# Binding the helical face of an Hpt domain

The target is an Hpt domain-containing protein from an uncultured Eubacterium species: MQIKEFYGVIGSDYQKVFARLCSNAIITKFVKAFLQDESYCNFISEYKKGNLEDAFRAVHMFKGLCLNLGFENLSQSSIEITKALRGGKNDVTPQMIEKLTKDYNFVVENIKNIDD

The starting minibinder has 85 residues: MEELEFSEEEEAKLEGMDNRELLEYLMSIAESPDFREKMKEASEEEVERVIRLIAMAAILMGEYDDYDEAEEIVEEEIERRRRRQ

The two are predicted to dock like this:
């Protein structure tokens, strides 16, 4: 599928993303490069270890990437976790992790369907 | 040029670039005298948008792990290159 169709499938507004990133080619490259980003996996790993400061830093970066790429549902999931960890607290629930992971996997699986 | 736009020819060139080539291409646009002259008539938001594109490319290349830090460093590098024109 093409990049505009991809945004439709993940329930996101392509026109807002295009206004920000200016180019179908640039958007496609950044979206495909998201597959190489490690911040989601770093968050999961550090959170499971109890390293909450490192987990916060990872999810805060992940949130920034999602917001800039316009992944609206995944952005909201990551915003909730970022808020729950901000300031050294841990208000993260298992349900919040499940939602983040579901939204992440949905985006990643659909990126694989974008035409080269 | 009130906002950054790419022609069909430029889009085709962008498709052929790797991440490092893209980063340098965006930097060359941002530092060019022609771009700066046209941006005098544009908003500060358009300049910030170019900086965000460069910072995002740098983050996706694994150069930085903090978006705000990447933007600050990109802004400084653009100004450094402009001073050497």

The site is mostly helical. It includes target Ala19 to Ile26, with Cys22 and Ser23 in a loop, then Lys29, Phe30, Ala33 and Phe34, and a further stretch from Arg57 to Leu69.

All structures and binding changes here are computed by a model, not measured. Each trial mutates the baseline, the best binder so far. The starting design has no reliable pose on the target.

## The binder's first helix and fourth helix

Problem 1. What follows from tryptophan in place of Leu4 and serine in place of Leu14?

Solution. The variant scores below the start. Neither design docks reliably, so contacts cannot explain the difference.

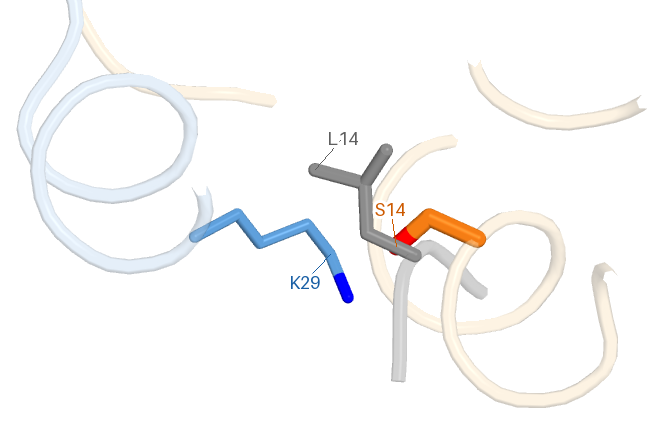
Serine in place of Leu14 near target Lys29, with the old binder laid onto the new pose; old side chains are gray, new ones orange and target residues blue. These views use one predicted model apiece and draw its polar contacts as dashes; the text follows the consensus of the predictions, so the two can differ.

Problem 2. What does leucine in place of Met56 do?

Solution. The modelled interface improves, and this becomes the baseline. A definite pose appears, with Leu56, in the fourth helix, against target Phe30 and Asn68. Branched and less flexible than methionine, leucine may fit the aromatic ring better.

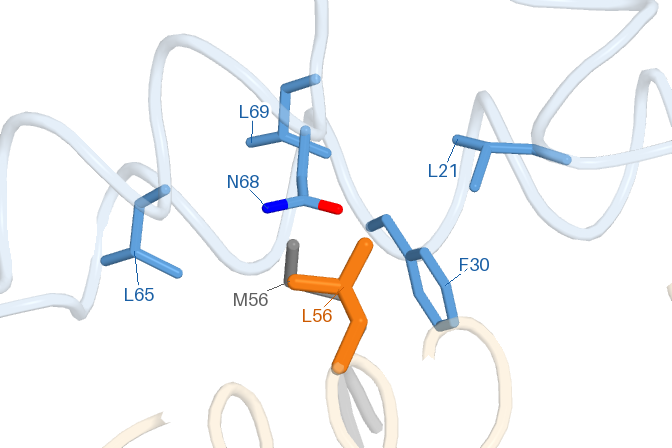
Leucine in place of Met56, with target Phe30, Leu65 and Asn68.

Problem 3. How do isoleucine in place of Leu14 and alanine in place of Met17 fare?

Solution. Binding is predicted to suffer. Leu14, in the first helix, lay against target Ile26, and both residues made backbone hydrogen bonds to target Lys29. The pose becomes uncertain, and either mutation could be responsible.

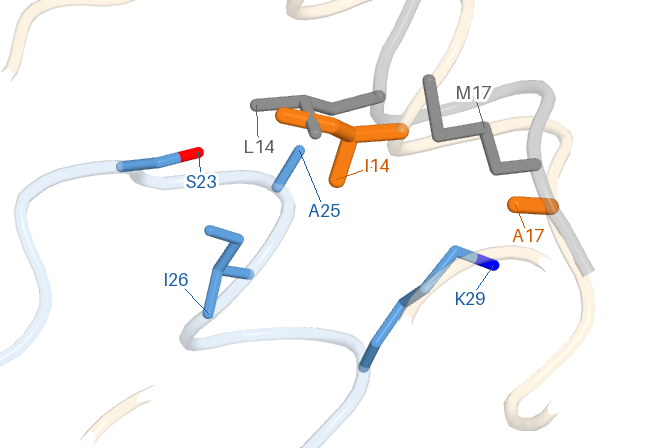
Isoleucine in place of Leu14 and alanine in place of Met17, with target Ile26 and Lys29.

## Around target Cys22, Lys29 and Phe30

Problem 4. What about valine in place of Leu4?

Solution. It scores far below the baseline, with no settled pose. Leu4, in the binder's opening loop, rested on target Cys22, which the shorter valine may not reach.

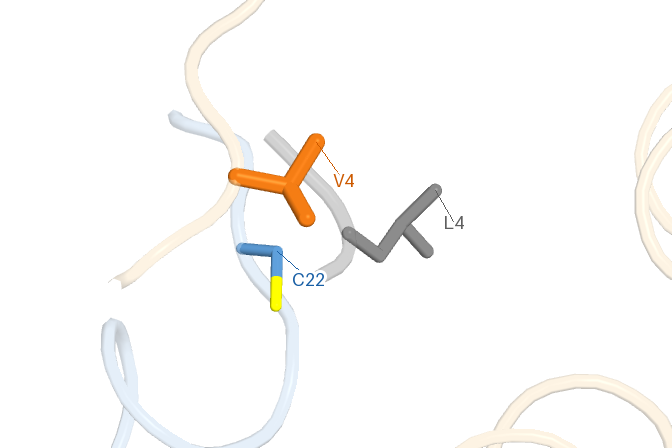
Valine in place of Leu4, with target Cys22.

Problem 5. What comes of phenylalanine in place of Leu53 and lysine in place of Leu60?

Solution. The modelled interface deteriorates sharply. Leu53 touched target Leu21, and Leu60 sat among target Phe30, Ala33 and Leu65. A charge in that nonpolar patch could explain the lost pose, but so could the bulky ring.

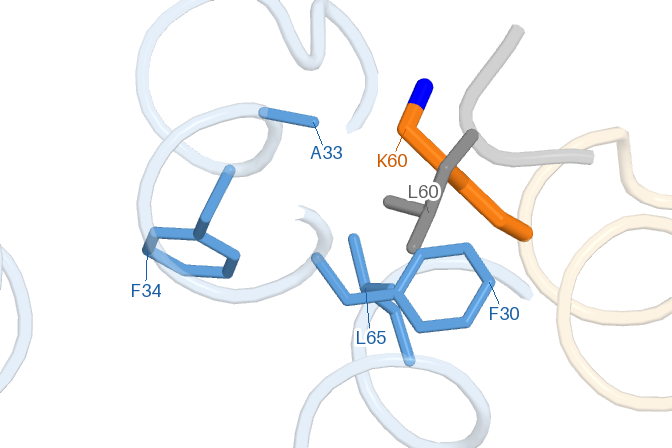
Lysine in place of Leu60, with target Phe30, Ala33, Phe34 and Leu65.

Problem 6. What does alanine in place of Met17 do alone?

Solution. It is predicted to be very harmful, leaving no dependable pose. Alanine could make the same backbone hydrogen bond to target Lys29, so the contact does not explain this. Methionine's side chain may hold its loop in position.

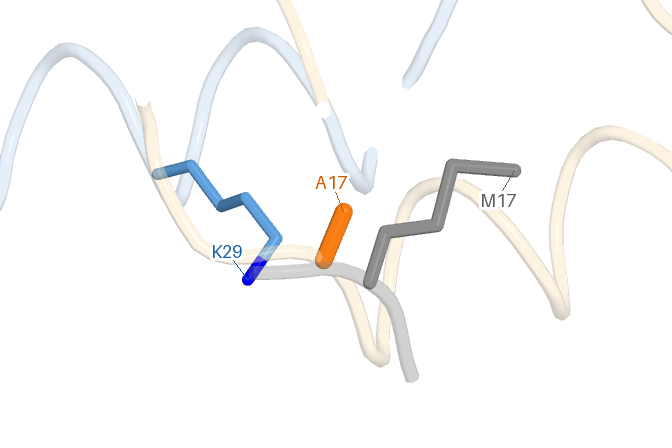
Alanine in place of Met17, with target Lys29.

Problem 7. Suppose there is threonine in place of both Phe6 and Leu56, and tyrosine in place of Asp65?

Solution. By the model, this variant is far less likely to bind and does not dock reliably. Phe6 covered target Cys22, Ser23 and Ile26, Leu56 met target Phe30, and Asp65 grazed target Met61. Smaller, more polar threonines probably weaken the packing, though no mutation is isolated.

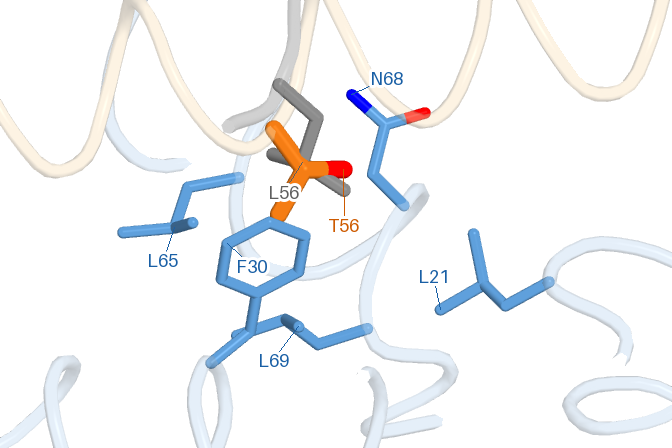
Threonine in place of Leu56, with target Phe30, Leu65 and Asn68.

Problem 8. What happens with leucine in place of Glu11, glycine in place of Leu56 and threonine in place of Ala57?

Solution. The modelled interface deteriorates greatly, and the pose is lost. Glu11 hydrogen-bonded to target Ser23 and the backbone of target Ala25, which leucine's side chain cannot do. Leu56 and Ala57 both lay on target Phe30, where glycine may leave a gap and threonine may crowd.

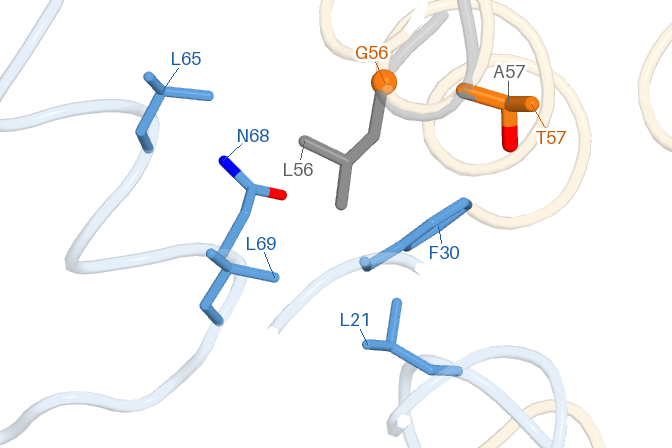
Glycine in place of Leu56 and threonine in place of Ala57, laid onto the earlier pose, with target Phe30 and Asn68.

Problem 9. What is the effect of tyrosine in place of Phe6?

Solution. It is predicted to impair binding severely. One added hydroxyl unsettles the pose, suggesting that the surface formed by target Cys22, Ser23 and Ile26 offers it no room or no partner.

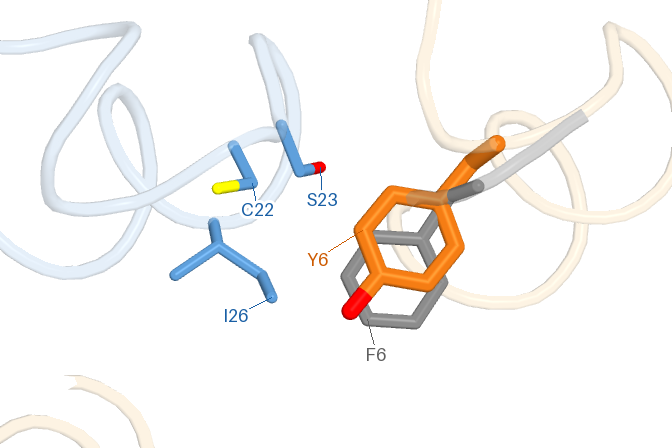
Tyrosine in place of Phe6, with target Cys22, Ser23 and Ile26.

## Target Phe30 and the helix bearing Met61

Problem 10. How does methionine in place of both Leu56 and Asp65 fare?

Solution. The pair scores far below the baseline. Asp65 only brushed target Met61, while Leu56 met target Phe30 and Asn68. The pose is uncertain, as it was with Met56 at the start, so that reversal is the likelier cause.

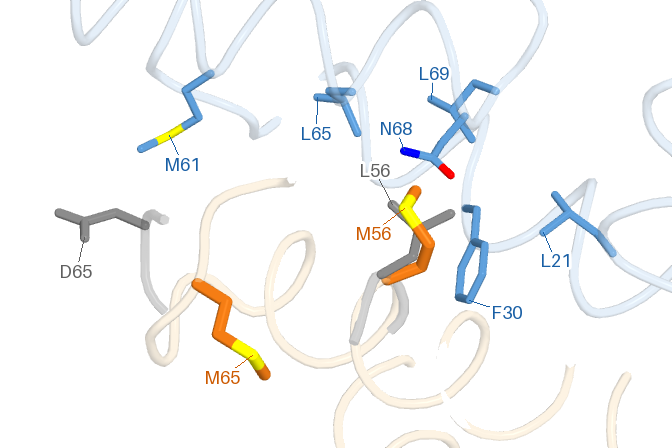
Methionine in place of Leu56 and Asp65, with target Phe30, Met61 and Asn68.

Problem 11. What does leucine in place of Asn19 do?

Solution. The design is far more likely to bind, by the model, and becomes the baseline. Asn19, in the second helix, had no lasting target contact. Leucine settles against target Phe30, probably extending the nonpolar cover around that ring.

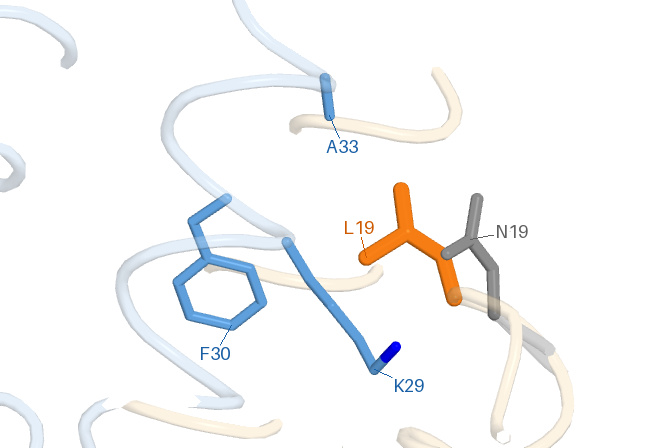
Leucine in place of Asn19, with target Lys29, Phe30 and Ala33.

Problem 12. What follows from leucine in place of Ile59 and glutamine in place of Tyr67?

Solution. The pair is predicted to be helpful and is carried forward. Position 59 stays against target Met61. Tyr67, in the fifth helix, lay across target Met61, Gly64, Leu65 and Asn68 and hydrogen-bonded to the Leu65 backbone, whereas glutamine simply hydrogen-bonds to Asn68. Two amides pair well, but the credit cannot be divided.

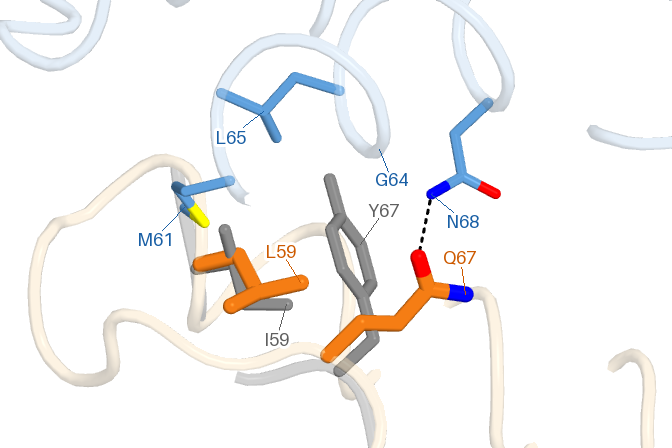
Glutamine in place of Tyr67 and leucine in place of Ile59, with target Met61, Gly64, Leu65 and Asn68.

## Target Leu21, Ile26 and the rim

Problem 13. What about valine in place of Phe6, methionine in place of Leu53 and leucine in place of Asp65?

Solution. The modelled interface deteriorates steeply, with no trustworthy pose. In this baseline Asp65 forms a salt bridge with target Arg57, which leucine cannot keep. Losing Phe6's ring beside target Ile26, or Leu53's fit to target Leu21, may also matter.

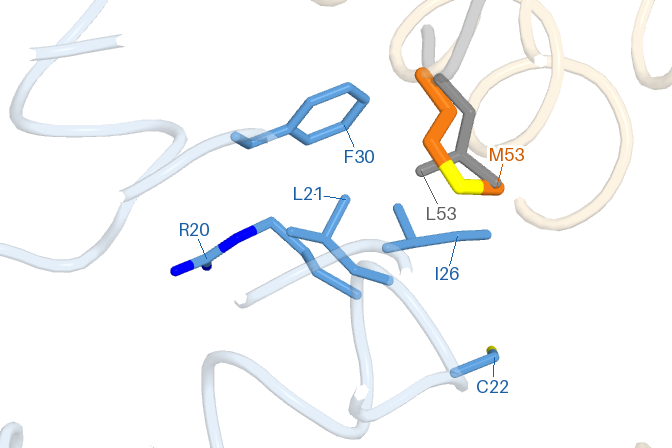
Methionine in place of Leu53, with target Leu21, Ile26 and Phe30.

Problem 14. What comes of leucine in place of Glu3, isoleucine in place of Leu14 and lysine in place of Arg49?

Solution. This scores above the baseline and replaces it. Position 3 has no steady contact either way. Ile14 keeps leucine's contacts and adds target Ala25. Arg49 touched target Cys22, while Lys49 lies against target Arg20 and hydrogen-bonds to the target Ala19 backbone. Binder Leu53 also gains target Ile26 and Phe30, suggesting closer seating, though no single mutation can be credited.

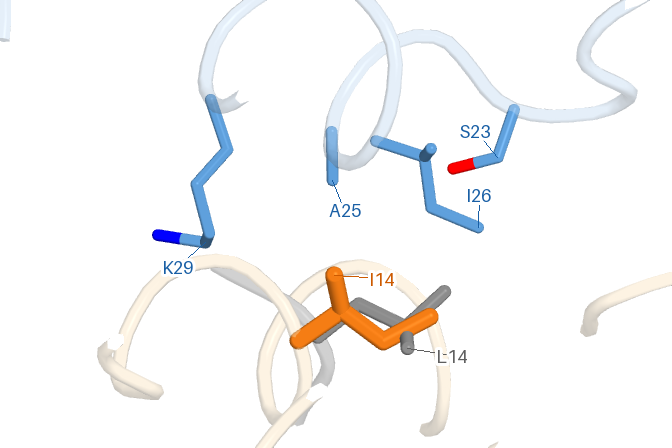
Isoleucine in place of Leu14, with target Ala25, Ile26 and Lys29.

Problem 15. Suppose there is phenylalanine in place of Leu53, aspartate in place of Tyr64 and asparagine in place of Gln67?

Solution. Binding is predicted to be much impaired, and the pose dissolves. Phenylalanine may overfill Leu53's space among target Leu21, Ile26 and Phe30, and asparagine may fall short of target Asn68. Tyr64 only skimmed target Met61, but its loss could contribute.

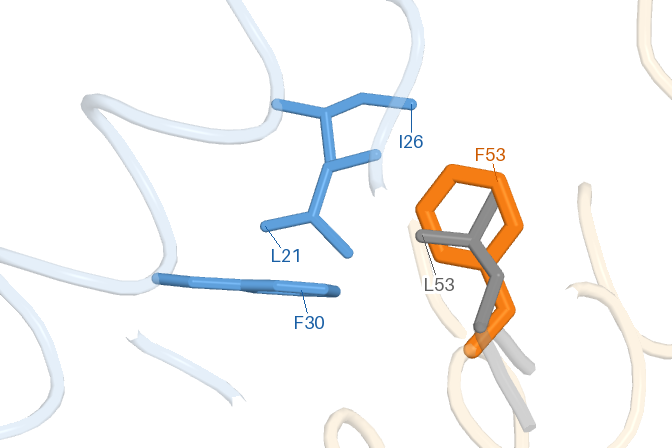
Phenylalanine in place of Leu53, with target Leu21, Ile26 and Phe30.

## The binder's third helix and opening loop

Problem 16. What does alanine in place of Met39 do?

Solution. It is predicted to be harmful. Neither residue steadily touches the target, so the effect seems indirect. Binder Gln67 trades its hydrogen bond to target Asn68 for contact with target His60, while binder Leu22 and Leu59 gain target Lys29 and Leu65, respectively.

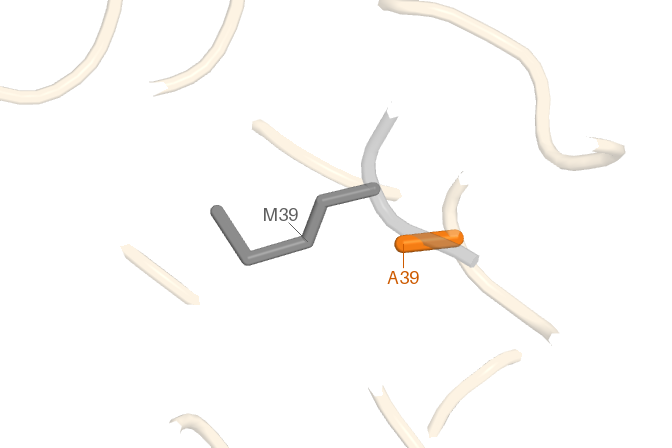
Alanine in place of Met39, with no target residue close enough to draw.

Problem 17. How does glutamate in place of Leu4 fare?

Solution. It scores below the baseline. Leucine rested on target Cys22, whereas glutamate only grazes target Phe18 and Cys22, and binder Leu53 loses target Ile26 and Phe30. A charge probably suits this spot poorly.

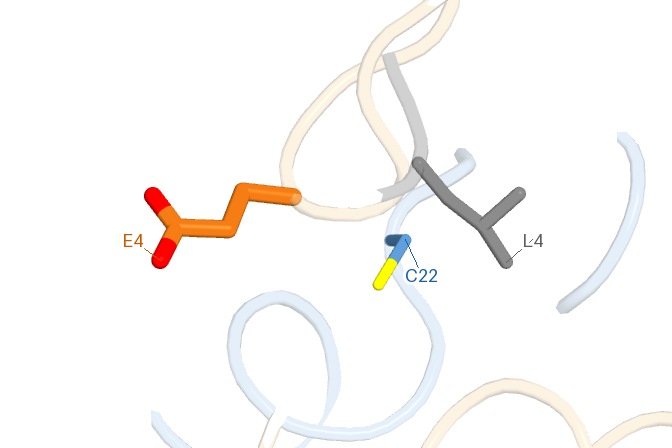
Glutamate in place of Leu4, with the old binder laid onto the new pose beside target Cys22.

## What the target wants

The best design comes from trial 14, with a confidently modelled interface that scores far above the start: MELLEFSEEEEAKIEGMDLRELLEYLMSIAESPDFREKMKEASEEEVEKVIRLIALAALLMGEYDDQDEAEEIVEEEIERRRRRQ

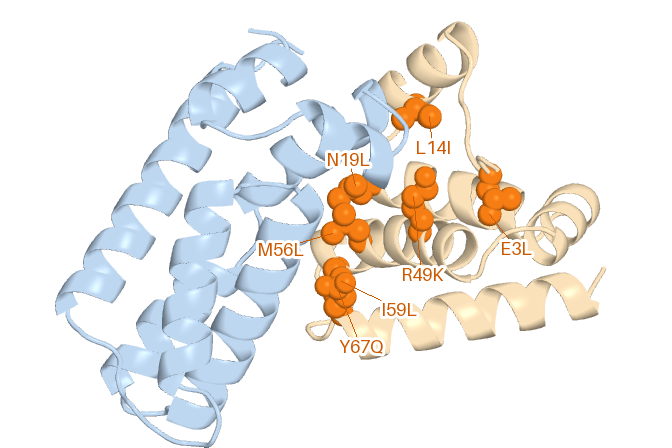
The final complex, with the target pale blue, the binder pale orange and side chains changed from the start as orange spheres.

The predictions favor nonpolar cover for target Phe30, supplied by binder leucines 19, 22, 53, 56 and 60 and by Ala57. Leucine at 19 and 56 has the clearest support, since each helps alone. Around target Cys22 and Ile26, they favor binder Leu4 and Phe6, with Ile14 alongside, while binder Leu59 covers target Met61.

The favored design keeps polar partners at the edges: binder Glu11 with target Ser23, Lys49 with the target Ala19 backbone, Asp65 with target Arg57, and Gln67 with target Asn68. Binder positions 14, 15 and 17 offer backbone hydrogen bonds to target Lys29.

The predictions argue against valine or glutamate at binder position 4, tyrosine at 6, and trimming Met17 or Met39 to alanine. Phenylalanine or methionine at 53, threonine or glycine at 56 and lysine at 60 also look unfavorable, though each is tested only alongside other mutations.